# Mutating a helical minibinder against a DUF4007 domain-containing protein

The target, a bacterial DUF4007 domain-containing protein: MKFKFRAHDTFFIRKGWLNKGMRNVQDDPQVFMGVNGNPMDILGIGANMVKALRYWLQAVGLTEEPPAGRKVQNFTNFGTVVYENDPYFEEMGTLWLLHYKLATNKTDATAWYYFFNEFKLSEFTRDDFVVQLNNYIRINDDEVSERSLEDDYNCIINTYVPRIKSNPEKVQPESNIDCPLGELGLIDIANKKEKIYKKTTPKKDTLHPLILLAVIVDQAAGQREIKISAIQNNTCNAGKVFNLDIITLTNLLYKIELMGYIKVVRTAGLDVVRIEREVDFLECVREYYRAINN

The starting binder, 88 residues long: MDFDEFLEEFEELLEQFPEEFDEGDKFFLKQIFMYFLDEYEFHGGRNGRELKERYLEEIREFLKESGVPDYEEALRLIEEVFEEVIRR

The binder lay across the site mainly through its second helix. Near the start of that helix, acidic side chains paired with target Arg126, Arg163 and Lys192. Its middle met the target loop from Thr10 to Arg14, along with Ile177, and its far end reached target Met40 and the stretch from Gly44 to Met49. The first and third helices added contacts at the edges. All structures and effects described here were predicted by computation, and none came from a binding measurement.

1. The first mutant was Gln31→Asn/Glu58→Leu. In helix 2, Gln31 had hydrogen-bonded to the backbone of target Thr10 and rested against Phe12, while Glu58 in helix 3 had touched target Ser175. The pair was predicted to be beneficial and became the running best. Asn31 kept the same contacts, Leu58 only grazed target Ile164 and Glu174, and the backbone of binder Gly24 gained a hydrogen bond to target Asn158. The shorter amide may have let helix 2 settle differently, but neither mutation was tested alone.

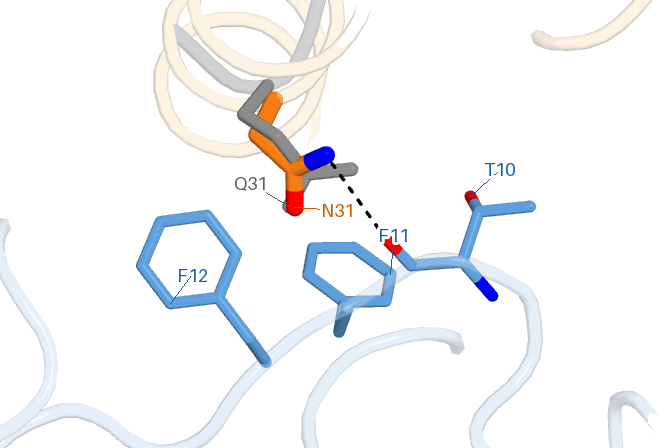
Gln31→Asn beside target Thr10, Phe11 and Phe12, with the old side chain in gray, the new one in orange and target residues in blue. Throughout, dashed lines are the polar contacts of just the one model drawn; some don't hold up in repeat predictions, and the text doesn't count them.

2. Asp38→Ser/Phe42→Arg altered the far end of helix 2. Asp38 had hydrogen-bonded to the target backbone from Gly46 to Met49, and Phe42 had covered target Met40, Asp41, Gly44 and Ile45. Predicted binding was weaker, and the mutant was set aside. Ser38 bonded only to Gly46, and Arg42 touched only Gly44 and Ile45. Either the lost backbone bonds or a charge placed against a nonpolar patch could have been responsible.

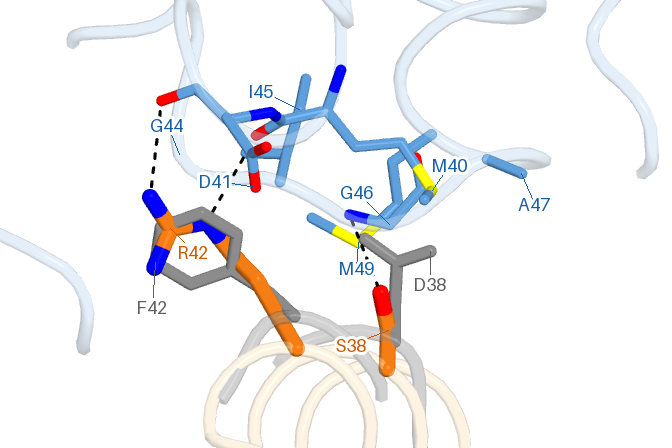
Asp38→Ser/Phe42→Arg near target Met40, Gly44, Ile45, Gly46 and Met49.

3. Phe27→His/Phe42→Asn replaced aromatic residues toward opposite ends of helix 2. Phe27 had nestled among target Thr10, Asn154, Cys155 and Asn158, and Phe42 still lay on the patch around target Ile45. The predicted effect was negative, so both phenylalanines stayed. The mutant could not be placed reliably on the target, leaving its contacts unknown. Loss of hydrophobic anchoring at one or both ends was a plausible cause.

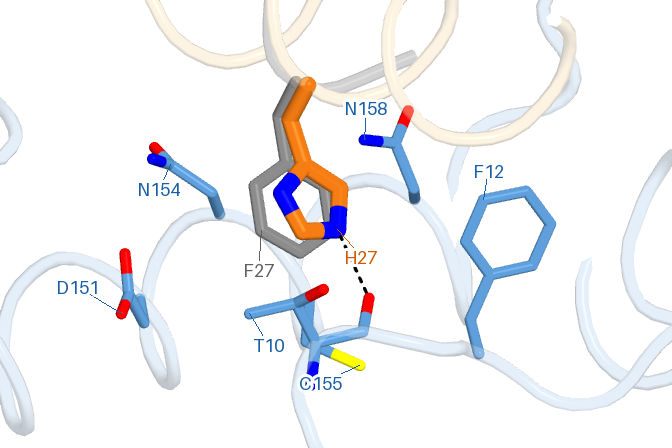
Phe27→His among target Thr10, Phe12, Asn154, Cys155 and Asn158.

4. Next came Phe28→Tyr/Glu61→Leu. Phe28 in helix 2 had leaned on target Arg163, Ile164 and Ile177, and Glu61 in helix 3 had formed a salt bridge with target Lys170. Predicted binding was stronger, and both mutations were carried forward. Tyr28 lay among target Phe12, Asn158, Arg163 and Ile177 and hydrogen-bonded to Asp178, whereas Leu61 merely brushed Ile164 and Val171. A ring that preserved packing while offering a hydroxyl to a carboxylate was a likely advantage, though its share could not be separated from that of Leu61.

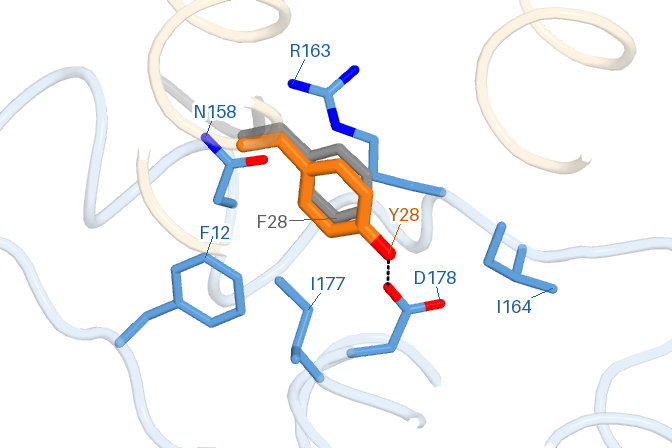
Phe28→Tyr with target Phe12, Arg163, Ile177 and Asp178.

5. Phe42→Val was made alone. In the running best, the phenylalanine ring had contacted target Met40 and Gly44. The mutation was predicted to be beneficial and was kept. Val42 sat against target Gly44 and Ile45, suggesting that a compact nonpolar side chain fitted this loop better than a large ring. That reading also agreed with the poorer predictions for the mutants carrying arginine or asparagine here.

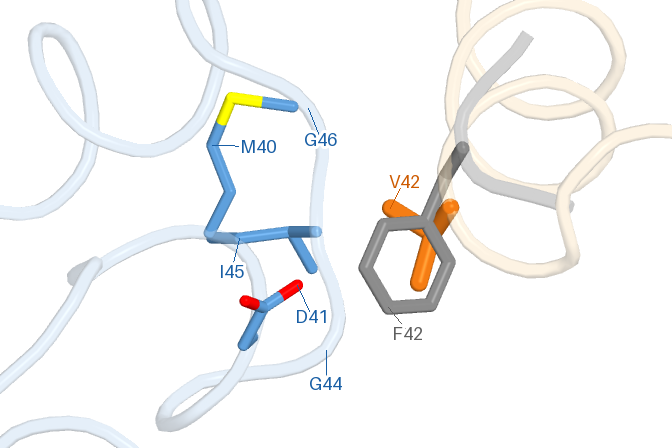
Phe42→Val beside target Met40, Gly44 and Ile45.

6. Asp38→Ser was then tried by itself. By this stage Asp38 rested on target Gly46 and Met49 without its earlier backbone hydrogen bonds. The change was predicted to be neutral, and aspartate was retained. Ser38 touched Met49 and bonded to the Gly46 backbone, so a small polar residue apparently sufficed. This cast suspicion on Arg42 in mutant 2, although the surrounding design had since changed.

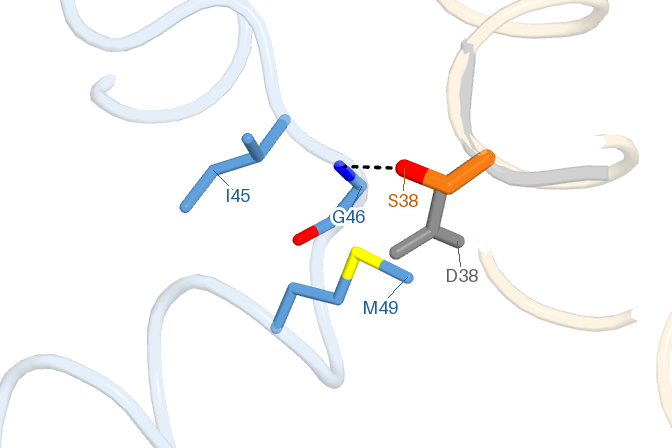
Asp38→Ser next to target Ile45, Gly46 and Met49.

7. Arg54→Leu/Tyr55→Asn changed neighbors in helix 3. Arg54 had made glancing contact with target Gln172, Glu174 and Ser175, and Tyr55 had hydrogen-bonded to target Arg14. Predicted to be deleterious, the pair was dropped. Leu54 only skimmed Ser175, and Asn55 found no lasting partner. Binder Tyr35 also lost its bond to the backbone of target Phe12 and its contact with Ile177. Asparagine was probably too short to reach Arg14, but removing Arg54 may have mattered too.

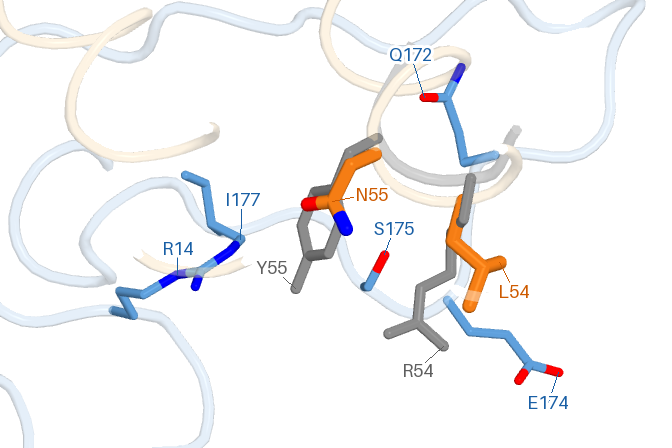
Arg54→Leu/Tyr55→Asn near target Arg14, Gln172, Glu174 and Ser175.

8. Ile32→Phe/Leu58→Phe put aromatic rings into helices 2 and 3. Ile32 had touched target Ile177, and Leu58 had come to lie against Ile164, Asn176 and Ile177. Predicted binding was far weaker, and the running best stood. Phe32 still met Ile177, while Phe58 spread over target Ile164, Val171, Gln172, Ser175 and Asn176. These contacts did not explain so large a loss, though bulky rings so close together may have strained the fit.

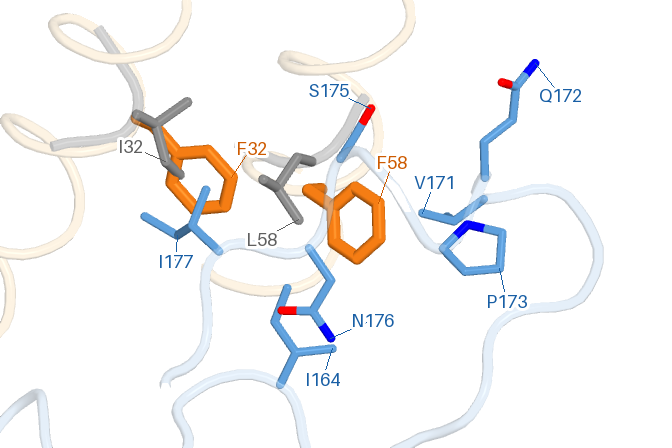
Ile32→Phe/Leu58→Phe with target Ile164, Val171, Ser175, Asn176 and Ile177.

9. Tyr35→Asp exchanged a ring for a short acid in the middle of helix 2. Tyr35 had bonded to the backbone of target Phe12 and pressed against Arg14, Trp17, Met49 and Ile177. The predicted effect was positive, making this mutant the running best. Asp35 formed a salt bridge with Arg14 and still touched Met49 and Ile177. The backbone of binder Asn31 gained a hydrogen bond to that arginine, while binder Tyr55 lost its own. Pairing the arginine's charge seemed to be worth more than broad aromatic contact.

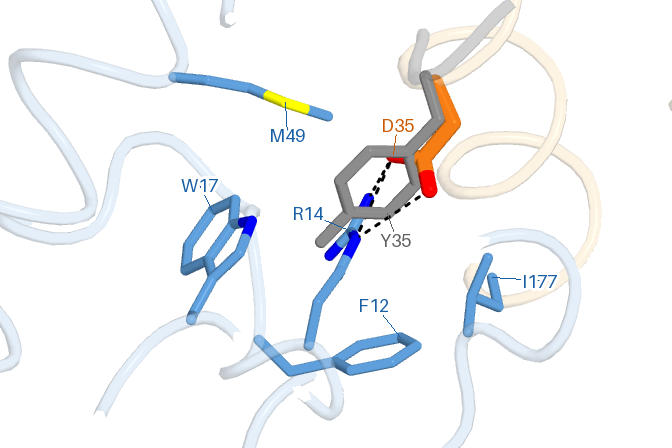
Tyr35→Asp among target Phe12, Arg14, Trp17, Met49 and Ile177.

10. Glu20→Pro/Asn31→Gln combined a loop mutation with a return to the original glutamine. Glu20 had scarcely reached target Lys192, whereas Asn31 had engaged Thr10, Phe12 and Arg14. Predicted binding was about the same, and neither mutation was adopted. Pro20 made no persistent contact, and Gln31 kept hydrogen bonds to Arg14 and the Thr10 backbone. Helix 3 gained contacts around target Pro173 as binder Asp25 lost its salt bridge to target Lys192, so gains and losses may have cancelled.

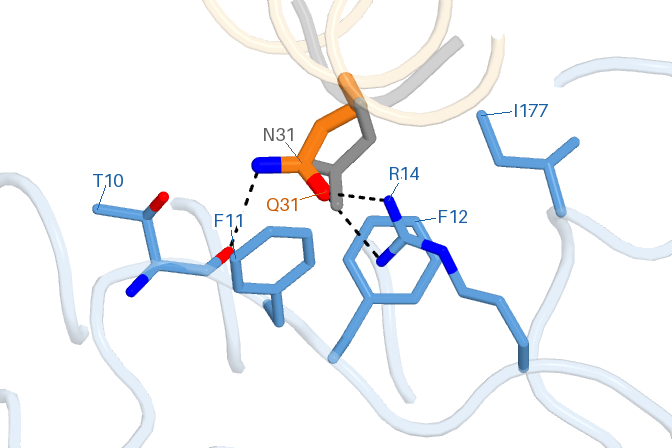
Asn31→Gln beside target Thr10, Phe12 and Arg14.

11. In Asp25→Glu/Ser66→Asn, both side chains grew. Asp25, early in helix 2, had formed salt bridges with target Arg163 and Lys192, while Ser66 in helix 3 had lacked a stable target partner. The mutant was predicted to be beneficial and replaced the running best. Glu25 kept only the Lys192 bridge, and Asn66 hydrogen-bonded to the Arg163 backbone. The added reach at position 66 may have helped to secure helix 3, but the mutations were not tested separately.

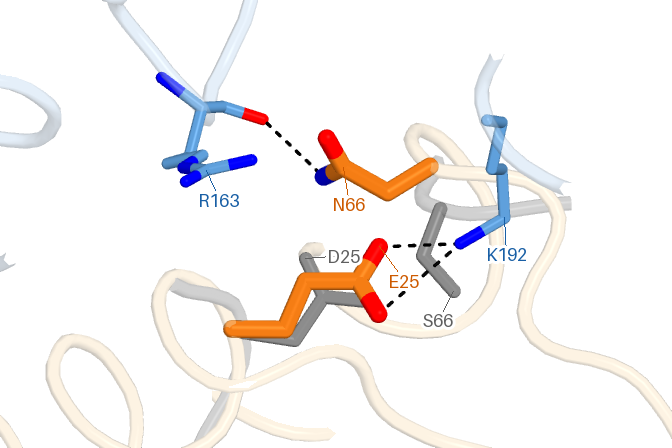
Asp25→Glu/Ser66→Asn with target Arg163 and Lys192.

12. Asp35→Tyr restored the starting residue where Asp35 had paired with target Arg14 and touched Met49. The predicted effect was negative, and aspartate remained. The ring regained contact with target Trp17 and Ile177, but the salt bridge disappeared and binder Asn31 lost its hold on Arg14. Together with mutant 9, this suggested that the small acid both complemented the arginine and left it accessible to Asn31.

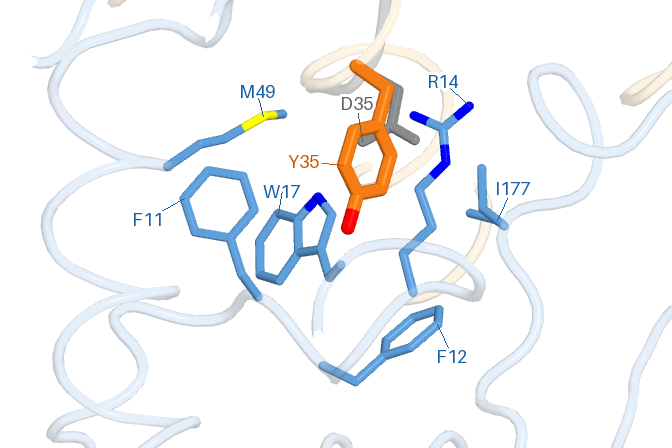
Asp35→Tyr near target Arg14, Trp17, Met49 and Ile177.

13. Asp4→Glu lengthened an acid in helix 1 that had made no consistent target contact. The mutation was predicted to be neutral and was not kept. Glu4 likewise stayed clear of the target, so there was probably little for the extra methylene to change.

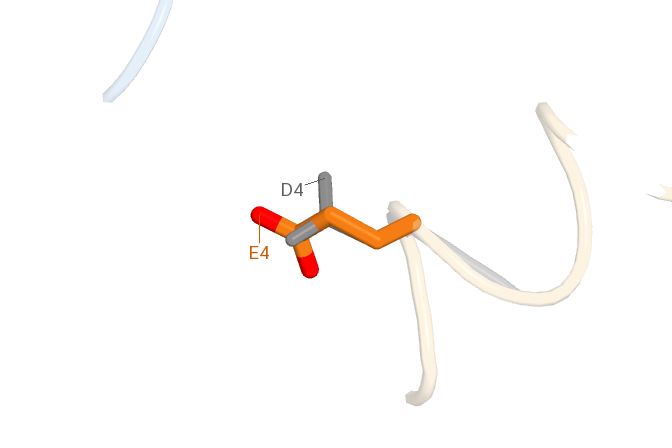
Asp4→Glu, with no target residue near enough to be drawn.

14. Leu51→Met changed a helix 3 residue that had lain outside the interface. Predicted binding was essentially unchanged, and leucine stayed. Met51 did not engage the target either, and presumably filled a similar hydrophobic role within the binder.

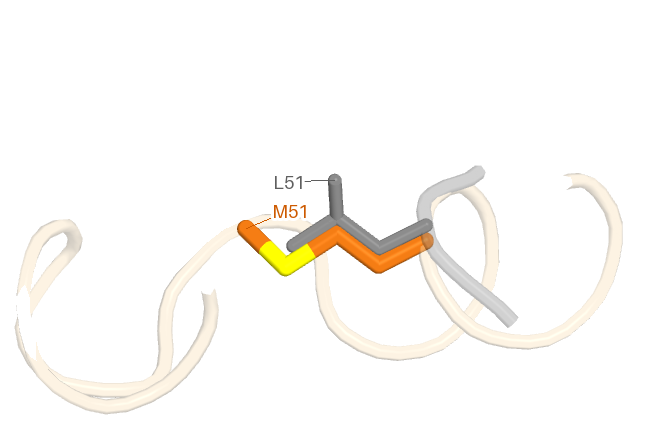
Leu51→Met, with no target residue in drawing range.

The best design overall was mutant 11: MDFDEFLEEFEELLEQFPEEFDEGEKFYLKNIFMDFLDEYEVHGGRNGRELKERYLELIRLFLKENGVPDYEEALRLIEEVFEEVIRR

It carried Asp25→Glu/Phe28→Tyr/Gln31→Asn/Tyr35→Asp/Phe42→Val/Glu58→Leu/Glu61→Leu/Ser66→Asn. Its predicted binding was far stronger than that of the starting binder, and its interface was modelled with confidence.

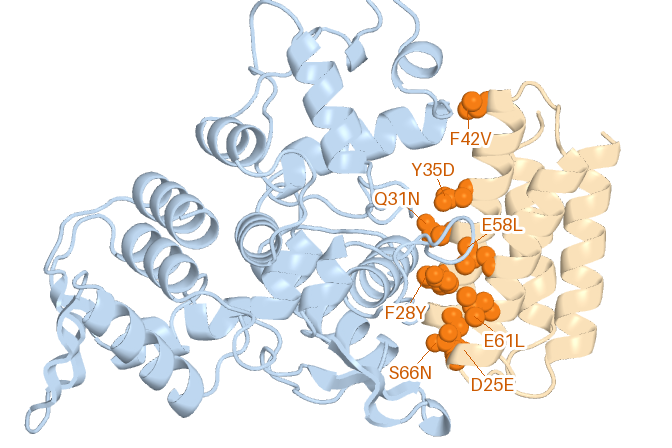
The final complex, with the target in pale blue, the binder in pale orange and side chains that differ from the start as orange spheres.

The predictions favored an interface carried by binder helix 2. The best-isolated preferences were a short acid at position 35, facing target Arg14, and a compact nonpolar residue at 42, against target Gly44 and Ile45. Paired mutations gave less direct support to phenylalanine at 27, near target Cys155, and tyrosine at 28, bonded to target Asp178. Position 31 accepted either amide for bonding to the target Thr10 backbone, position 38 accepted aspartate or serine, and an acid at 25 met target Lys192. On helix 3, the favored design placed Leu58 and Leu61 against target Ile164, and Asn66 at the backbone of target Arg163. The predictions argued against tyrosine at 35, polar replacements at 27 and 42 together, joint loss of binder Arg54 and Tyr55, and, most strongly, phenylalanines at both 32 and 58.